# Varying a nanobody against a plasmid stabilization protein

An aspartate sits in the short link between a strand and a helix of the target, a plasmid stabilization protein from Streptomycetaceae, on a surface that mixes acidic, basic and hydrophobic side chains. All structures and outcomes here were computed rather than measured, so they are plausible but untested.

Target sequence: MRYAIVWDEVAIDTAARFLKDDHDGLRQVMDAVDLLADNPRPDGTFEYGSPDLRRMHVGRHRVMYEITDNVLTIVVIHLGRLS

Starting nanobody: QVQLVESGGALVQPGGSLRLSCAASGFTSSNNPMRWYRQAPGKEREWVAYINSGNGGSSYEDSVKGRFTISRDDARNTVYLQMNSLKPEDTAVYYCAKRSVSGDVPNPLSWGQGTQVTVSS

Computed backbone of the complex, before any changes:
Amino acid sequence: MRYAIVWDEVAIDTAARFLKDDHDGLRQVMDAVDLLADNPRPDGTFEYGSPDLRRMHVGRHRVMYEITDNVLTIVVIHLGRLS
Amino acid sequence: QVQLVESGGALVQPGGSLRLSCAASGFTSSNNPMRWYRQAPGKEREWVAYINSGNGGSSYEDSVKGRFTISRDDARNTVYLQMNSLKPEDTAVYYCAKRSVSGDVPNPLSWGQGTQVTVSS
Repeated sequence: MRYAIVWDEVAIDTAARFLKDDHDGLRQVMDAVDLLADNPRPDGTFEYGSPDLRRMHVGRHRVMYEITDNVLTIVVIHLGRLS
Repeated sequence: QVQLVESGGALVQPGGSLRLSCAASGFTSSNNPMRWYRQAPGKEREWVAYINSGNGGSSYEDSVKGRFTISRDDARNTVYLQMNSLKPEDTAVYYCAKRSVSGDVPNPLSWGQGTQVTVSS
């Protein structure tokens, strides 16, 4: 099954800001998020109170996302930095 | 049609507590993941907390974890944000939000008008 990837508007705005000061780091984030379409629950991600609400670390960035299996959709909720 | 109305914001001293409410109409809040955001003056809007639909989990931004609790009252169609151990850095307008009709990129949110929280000695 292949999932659609969508980004909440606040997460998109954050990604645009991060792209300006860390282009390579944000590209790494985008690539990792794209891989979720084929594997929504990869090893090394963390459940956050539910198997459908997960956190992924990509370099110095962290991605919070939601999986809705019945409509094959992943929503990126939040993009943050570890430092 | 869809309406979100935040309330409960106030001026409070550091270390104090507040409970914010988000009254929902035009949809059933228990069937929709709900979110709290905040925006301080001169800063960009930031995610604070998330509660999944039904009896799913909840999640928090690291700076509020352990101090804030998101919850829902299905009978009142209302989402809450309990805020304890408040700090001056928590001063902001707080918004609740839900995902809008999908199909657009970016994925739009429906917002309330916000409620002001001020933490100051």

Numbering is sequential along each chain and follows no antibody scheme.

In the starting complex, the binder's CDR1 reached that aspartate, target Asp8, while CDR3 lay along the residues around it. CDR2 faced target Tyr48, Leu53, Glu66 and Ile77, and the framework added aromatic packing and salt bridges.

## 1. Histidine in place of Asn107

With histidine in place of Asn107 in CDR3, the mutant performed about as well in silico as the start, which was retained. Asparagine had rested against target Val6 and paired its backbone with those of target Trp7 and Glu9. Histidine held no stable contact, but new ones elsewhere, including a hydrogen bond from binder Tyr37 to target Asp8, may have compensated.

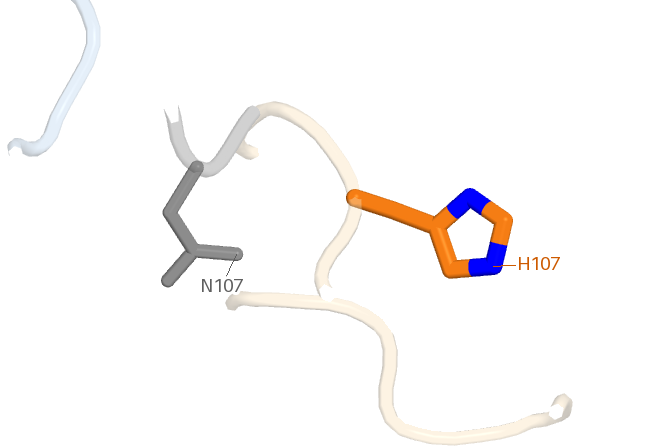
Histidine (orange) in place of Asn107 (gray), with the old binder laid onto the new pose and no target residue (otherwise blue) near enough to draw. Throughout, dashed lines are the polar contacts of just the one model drawn; the discussion ignores those that don't recur across predictions.

## 2. Threonine in place of Arg35

Threonine in place of Arg35 in CDR1 greatly underperformed the start in silico. Arginine had formed a salt bridge with target Asp8, which short, neutral threonine cannot supply. The mutant could not be placed reliably on the target.

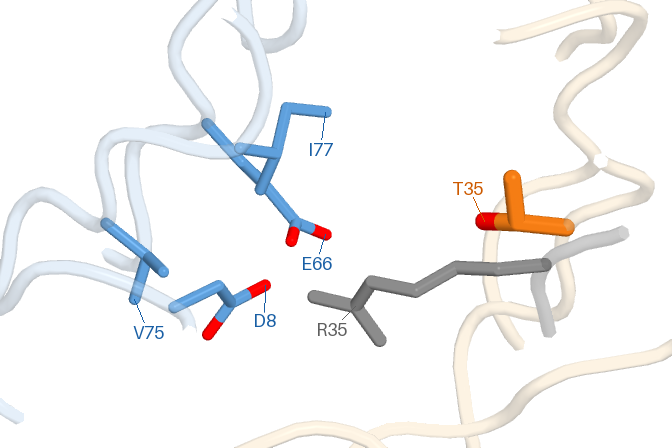
Threonine in place of Arg35, with target Asp8, Glu66, Val75 and Ile77.

## 3. Glutamate in place of Val105, isoleucine in place of Pro108

Together, glutamate in place of Val105 and isoleucine in place of Pro108 outperformed the start in silico, and both CDR3 changes were carried forward. Glutamate lay against target Val6, where valine had made no lasting contact, while isoleucine, like proline, only grazed target Glu9. Binder Asn52 also gained a hydrogen bond to target Glu66. Neither change can be credited alone.

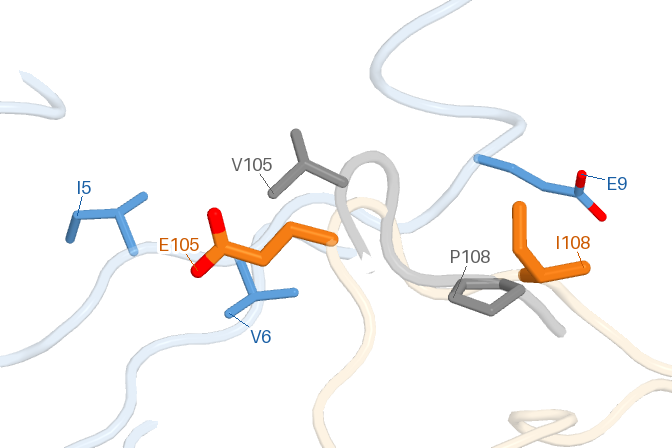
Glutamate in place of Val105 and isoleucine in place of Pro108, with target Ile5, Val6 and Glu9.

## 4. Phenylalanine in place of Leu109

In silico, phenylalanine in place of Leu109 underperformed the best design so far. This CDR3 leucine had nestled against target Glu9 and hydrogen-bonded to it through its own backbone. The ring touched target Asp8 and Glu9, but that bond vanished, as did the backbone pairing of binder Asn107 with target Trp7. The bulkier side chain probably displaced the loop.

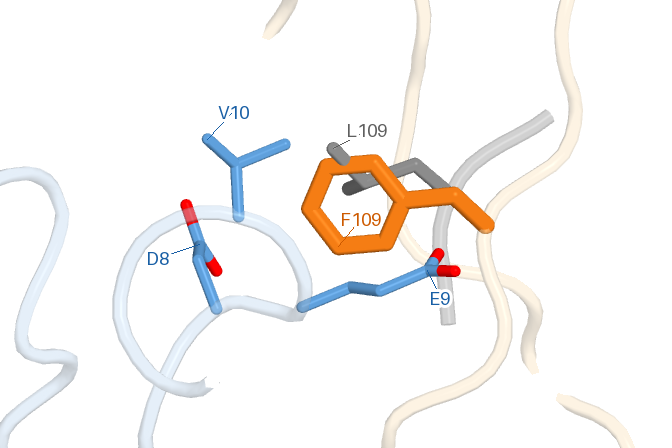
Phenylalanine in place of Leu109, with target Asp8, Glu9 and Val10.

## 5. Proline in place of Ser53, threonine in place of Ser58

A CDR2 mutant with proline in place of Ser53 and threonine in place of Ser58 underperformed in silico. Neither position had much contact with the target before or after. Yet the binder shifted, its Asn52 losing the hydrogen bond to target Glu66 and its Glu61 the salt bridge to target Arg62. The more restrictive residues may have reshaped CDR2.

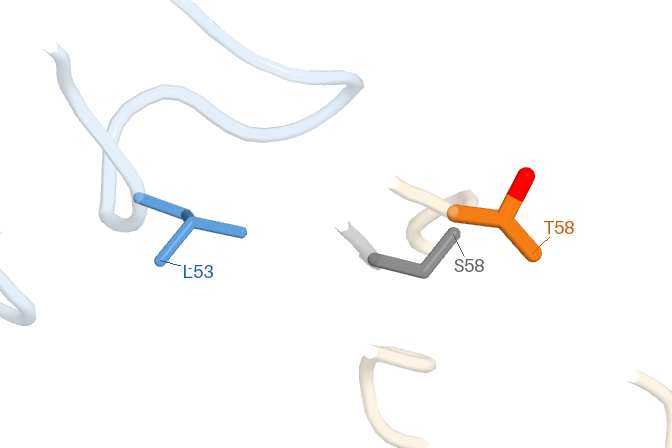
Threonine in place of Ser58, with target Leu53.

## 6. Tyrosine in place of Leu109

Tyrosine in place of Leu109 underperformed in silico by a wide margin. No dependable pose emerged to show what became of leucine's contacts with target Glu9. Taken with phenylalanine, the result suggested that an aromatic ring fitted poorly here.

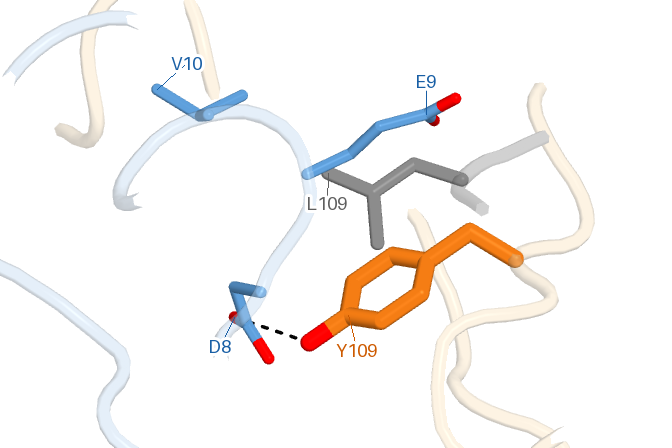
Tyrosine in place of Leu109, with target Asp8, Glu9 and Val10.

## 7. Histidines in place of Asn107 and Leu109

Histidine in place of both Asn107 and Leu109 underperformed severely in silico. The original residues had tied CDR3 to target Trp7, Asp8 and Glu9 through hydrogen bonds, whereas the mutant's placement was uncertain. The earlier tolerance of His107 cast suspicion on position 109, though that change was not isolated.

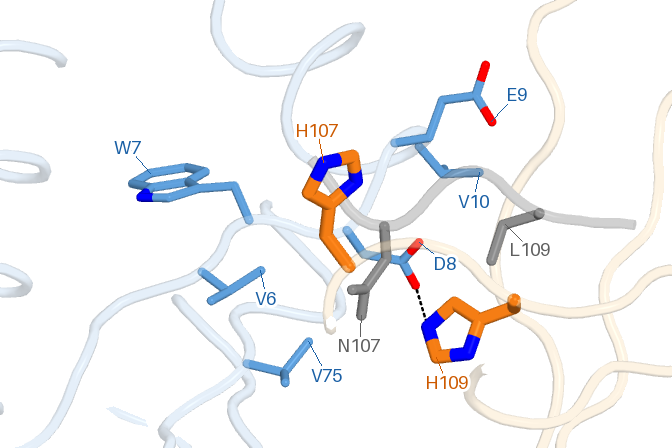
Histidines in place of Asn107 and Leu109, with target Val6 through Val10 and Val75.

## 8. Glutamate in place of Asn52

Glutamate in place of Asn52 in CDR2 far outperformed the best design so far in silico and was kept. Asparagine had hydrogen-bonded to target Glu66. The longer glutamate bonded to target Ser50 instead and lay against target Leu53 and Glu66. Its charge sat near the acidic target Asp52 and Glu66, normally a penalty, but the new contacts apparently outweighed any repulsion.

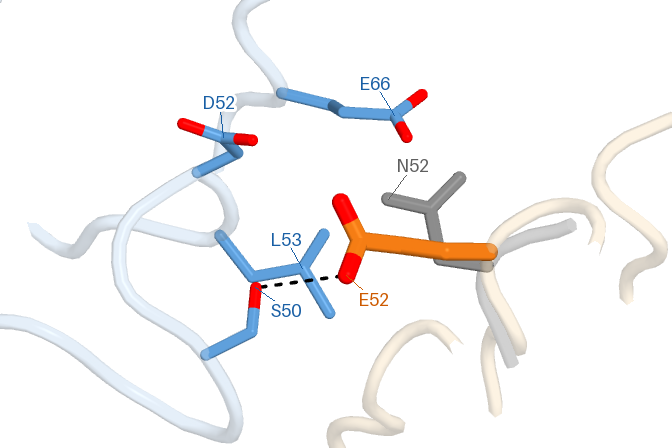
Glutamate in place of Asn52, with target Ser50, Asp52, Leu53 and Glu66.

## 9. Lysine in place of Arg35, proline in place of Ser58

The mutant combining lysine in place of Arg35 with proline in place of Ser58 heavily underperformed in silico. Arginine had paired with target Asp8, while serine had merely brushed target Tyr48, Gly49 and Leu53. Lysine has less reach and proline restricts the backbone, but without a trustworthy pose the cause stayed open.

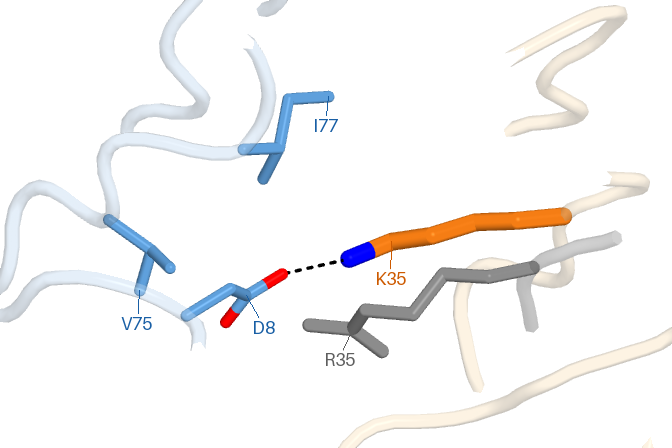
Lysine in place of Arg35, with target Asp8, Val75 and Ile77.

## 10. Glycine in place of Arg35

With glycine in place of Arg35, the binder greatly underperformed in silico, and its position on the target was unresolved. Removing the side chain left nothing there to pair with target Asp8 and may also have loosened the backbone.

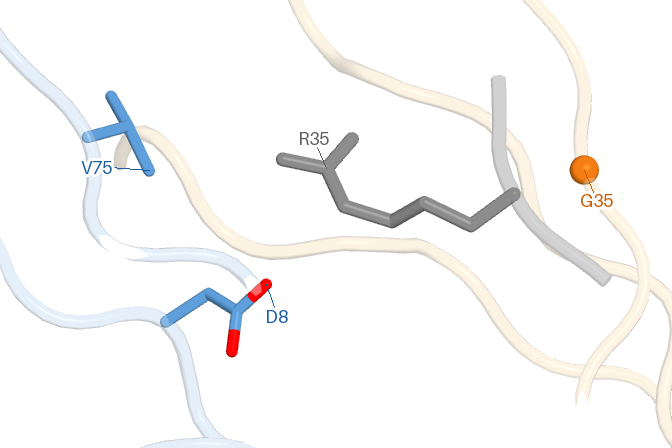
Glycine in place of Arg35, with target Asp8 and Val75.

## 11. Lysine in place of Arg35

On its own, lysine in place of Arg35 underperformed sharply in silico. The salt bridge with target Asp8 survived, although binder Glu52 lost its packing against target Leu53. Charge alone therefore seemed insufficient. Arginine's length and flat, hydrogen-bonding guanidinium group may have set a geometry that lysine, threonine and glycine could not.

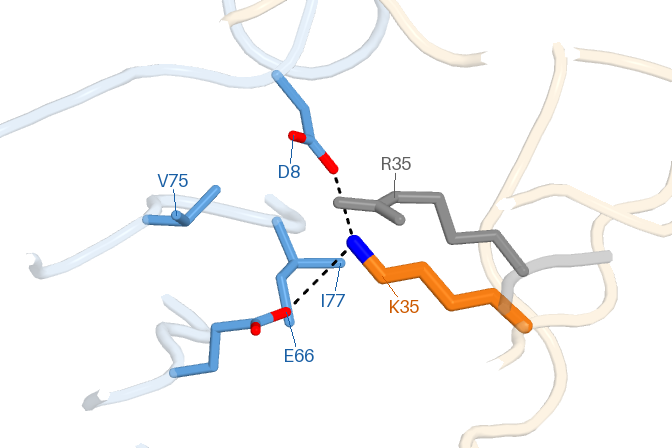
Lysine in place of Arg35, with target Asp8, Glu66, Val75 and Ile77.

## 12. Threonine in place of Ser59

In silico, threonine in place of Ser59 outperformed the best design so far and was carried forward. This CDR2 serine had leaned on target Tyr48. Threonine hydrogen-bonded to that residue's backbone and packed against target Leu53 and Met64. Its extra methyl group plausibly suited the hydrophobic patch while leaving a hydroxyl available for bonding.

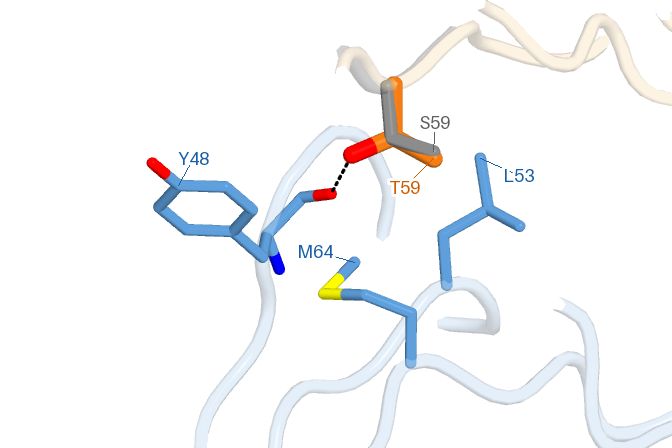
Threonine in place of Ser59, with target Tyr48, Leu53 and Met64.

## 13. Valine in place of Tyr50

Valine in place of Tyr50 in CDR2 underperformed by a large margin in silico. It still touched target Leu53 and Ile77 but lacked tyrosine's packing and hydrogen bond with target Glu66. Binder Glu52 and Thr59 also lost their hydrogen bonds to the target, suggesting that tyrosine helped position its neighbours.

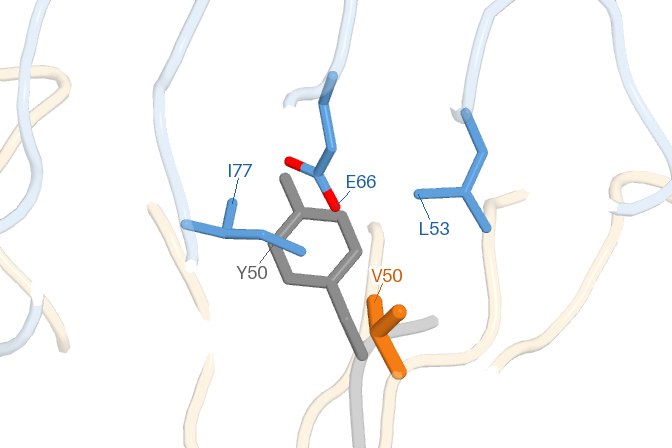
Valine in place of Tyr50, with target Leu53, Glu66 and Ile77.

## 14. Phenylalanine in place of Tyr50, serine in place of Leu109

Phenylalanine in place of Tyr50, joined by serine in place of Leu109, severely underperformed in silico and yielded no reliable pose. The first change removed the hydroxyl suited to bonding with target Glu66, and the second shrank the side chain that had lain against target Glu9. Either or both could have been responsible.

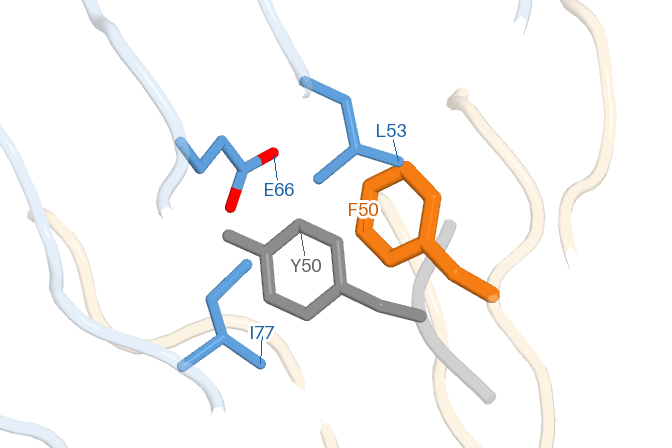
Phenylalanine in place of Tyr50, with target Leu53, Glu66 and Ile77.

## 15. Asparagine in place of Ser58, valine in place of Arg99

A mutant with asparagine in place of Ser58 and valine in place of Arg99 greatly underperformed in silico and could not be placed with confidence. The serine had been peripheral, and the CDR3 arginine had only skimmed target Val6, Asp8 and Val75. Such light contacts did not explain the loss.

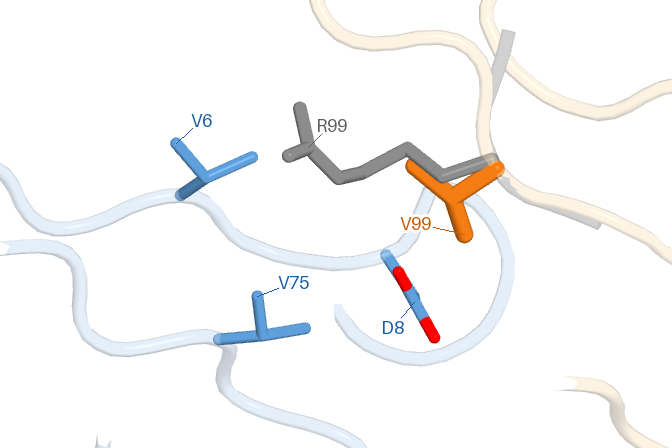
Valine in place of Arg99, with the mutant laid onto the earlier design's pose beside target Val6, Asp8 and Val75.

## 16. Histidine in place of Tyr50, tyrosine in place of Glu52

Histidine in place of Tyr50 and tyrosine in place of Glu52 together underperformed heavily in silico, leaving the pose in doubt. Both original residues had touched target Leu53, with tyrosine hydrogen-bonding to target Glu66 and glutamate to target Ser50. A shorter side chain beside a bulkier one may have broken that arrangement.

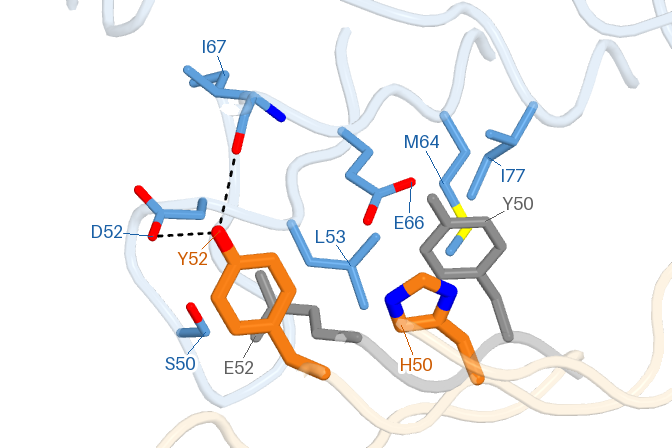
Histidine in place of Tyr50 and tyrosine in place of Glu52, with target residues including Ser50, Leu53, Glu66 and Ile77.

## 17. Lysine in place of Arg35, asparagine in place of Ser58

With lysine in place of Arg35 and asparagine in place of Ser58, the mutant far underperformed the best design so far in silico. Lysine kept the salt bridge to target Asp8, and asparagine stayed at the fringe. However, binder Thr59 lost its hydrogen bond to target Tyr48, and binder Glu61 its salt bridge to target Arg62. The outcome resembled that of lysine alone, leaving asparagine's share unknown.

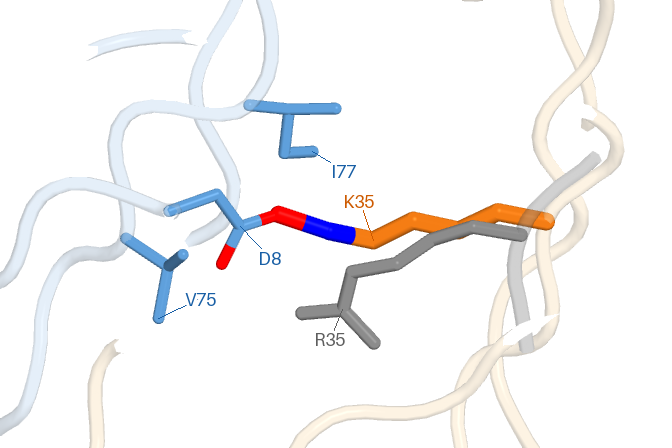
Lysine in place of Arg35, with target Asp8, Val75 and Ile77.

## The best design and what the target wants

Mutant 12, carrying Glu52, Thr59, Glu105 and Ile108, ranked highest and far outperformed the start in silico, with a confidently predicted interface.

Final nanobody: QVQLVESGGALVQPGGSLRLSCAASGFTSSNNPMRWYRQAPGKEREWVAYIESGNGGSTYEDSVKGRFTISRDDARNTVYLQMNSLKPEDTAVYYCAKRSVSGDEPNILSWGQGTQVTVSS

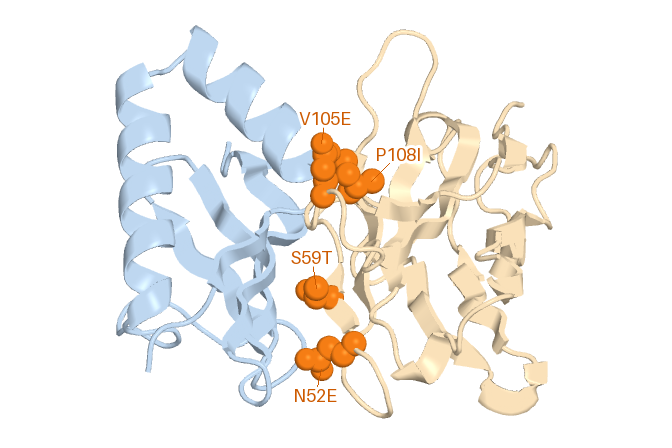
The final complex, with the target pale blue, the binder pale orange and side chains that differ from the start as orange spheres.

The predictions favored arginine specifically at binder position 35, opposite target Asp8. In CDR2 they favored side chains that combine a hydrogen bond with packing around target Leu53: Tyr50 bonding to target Glu66, Glu52 to target Ser50, and Thr59 to the backbone of target Tyr48. In CDR3 they favored leucine at 109 against target Glu9, and Glu105 with Ile108 as a pair, while position 107 accepted asparagine or histidine in the starting design.

The framework was never varied, but it completed the modelled interface. Its Tyr37 and Trp111 covered target Val10, and its Trp47 met target Met64, Ile77 and His78. Its acidic Glu44, Glu61 and Asp62 formed salt bridges with the target's arginines at 17, 55 and 62.

The predictions argued against a small residue or even lysine at binder position 35, aromatic rings at 109, and giving up the tyrosine at 50. Changes at Ser58 also merit caution, since every mutant carrying one underperformed, though none was tested alone.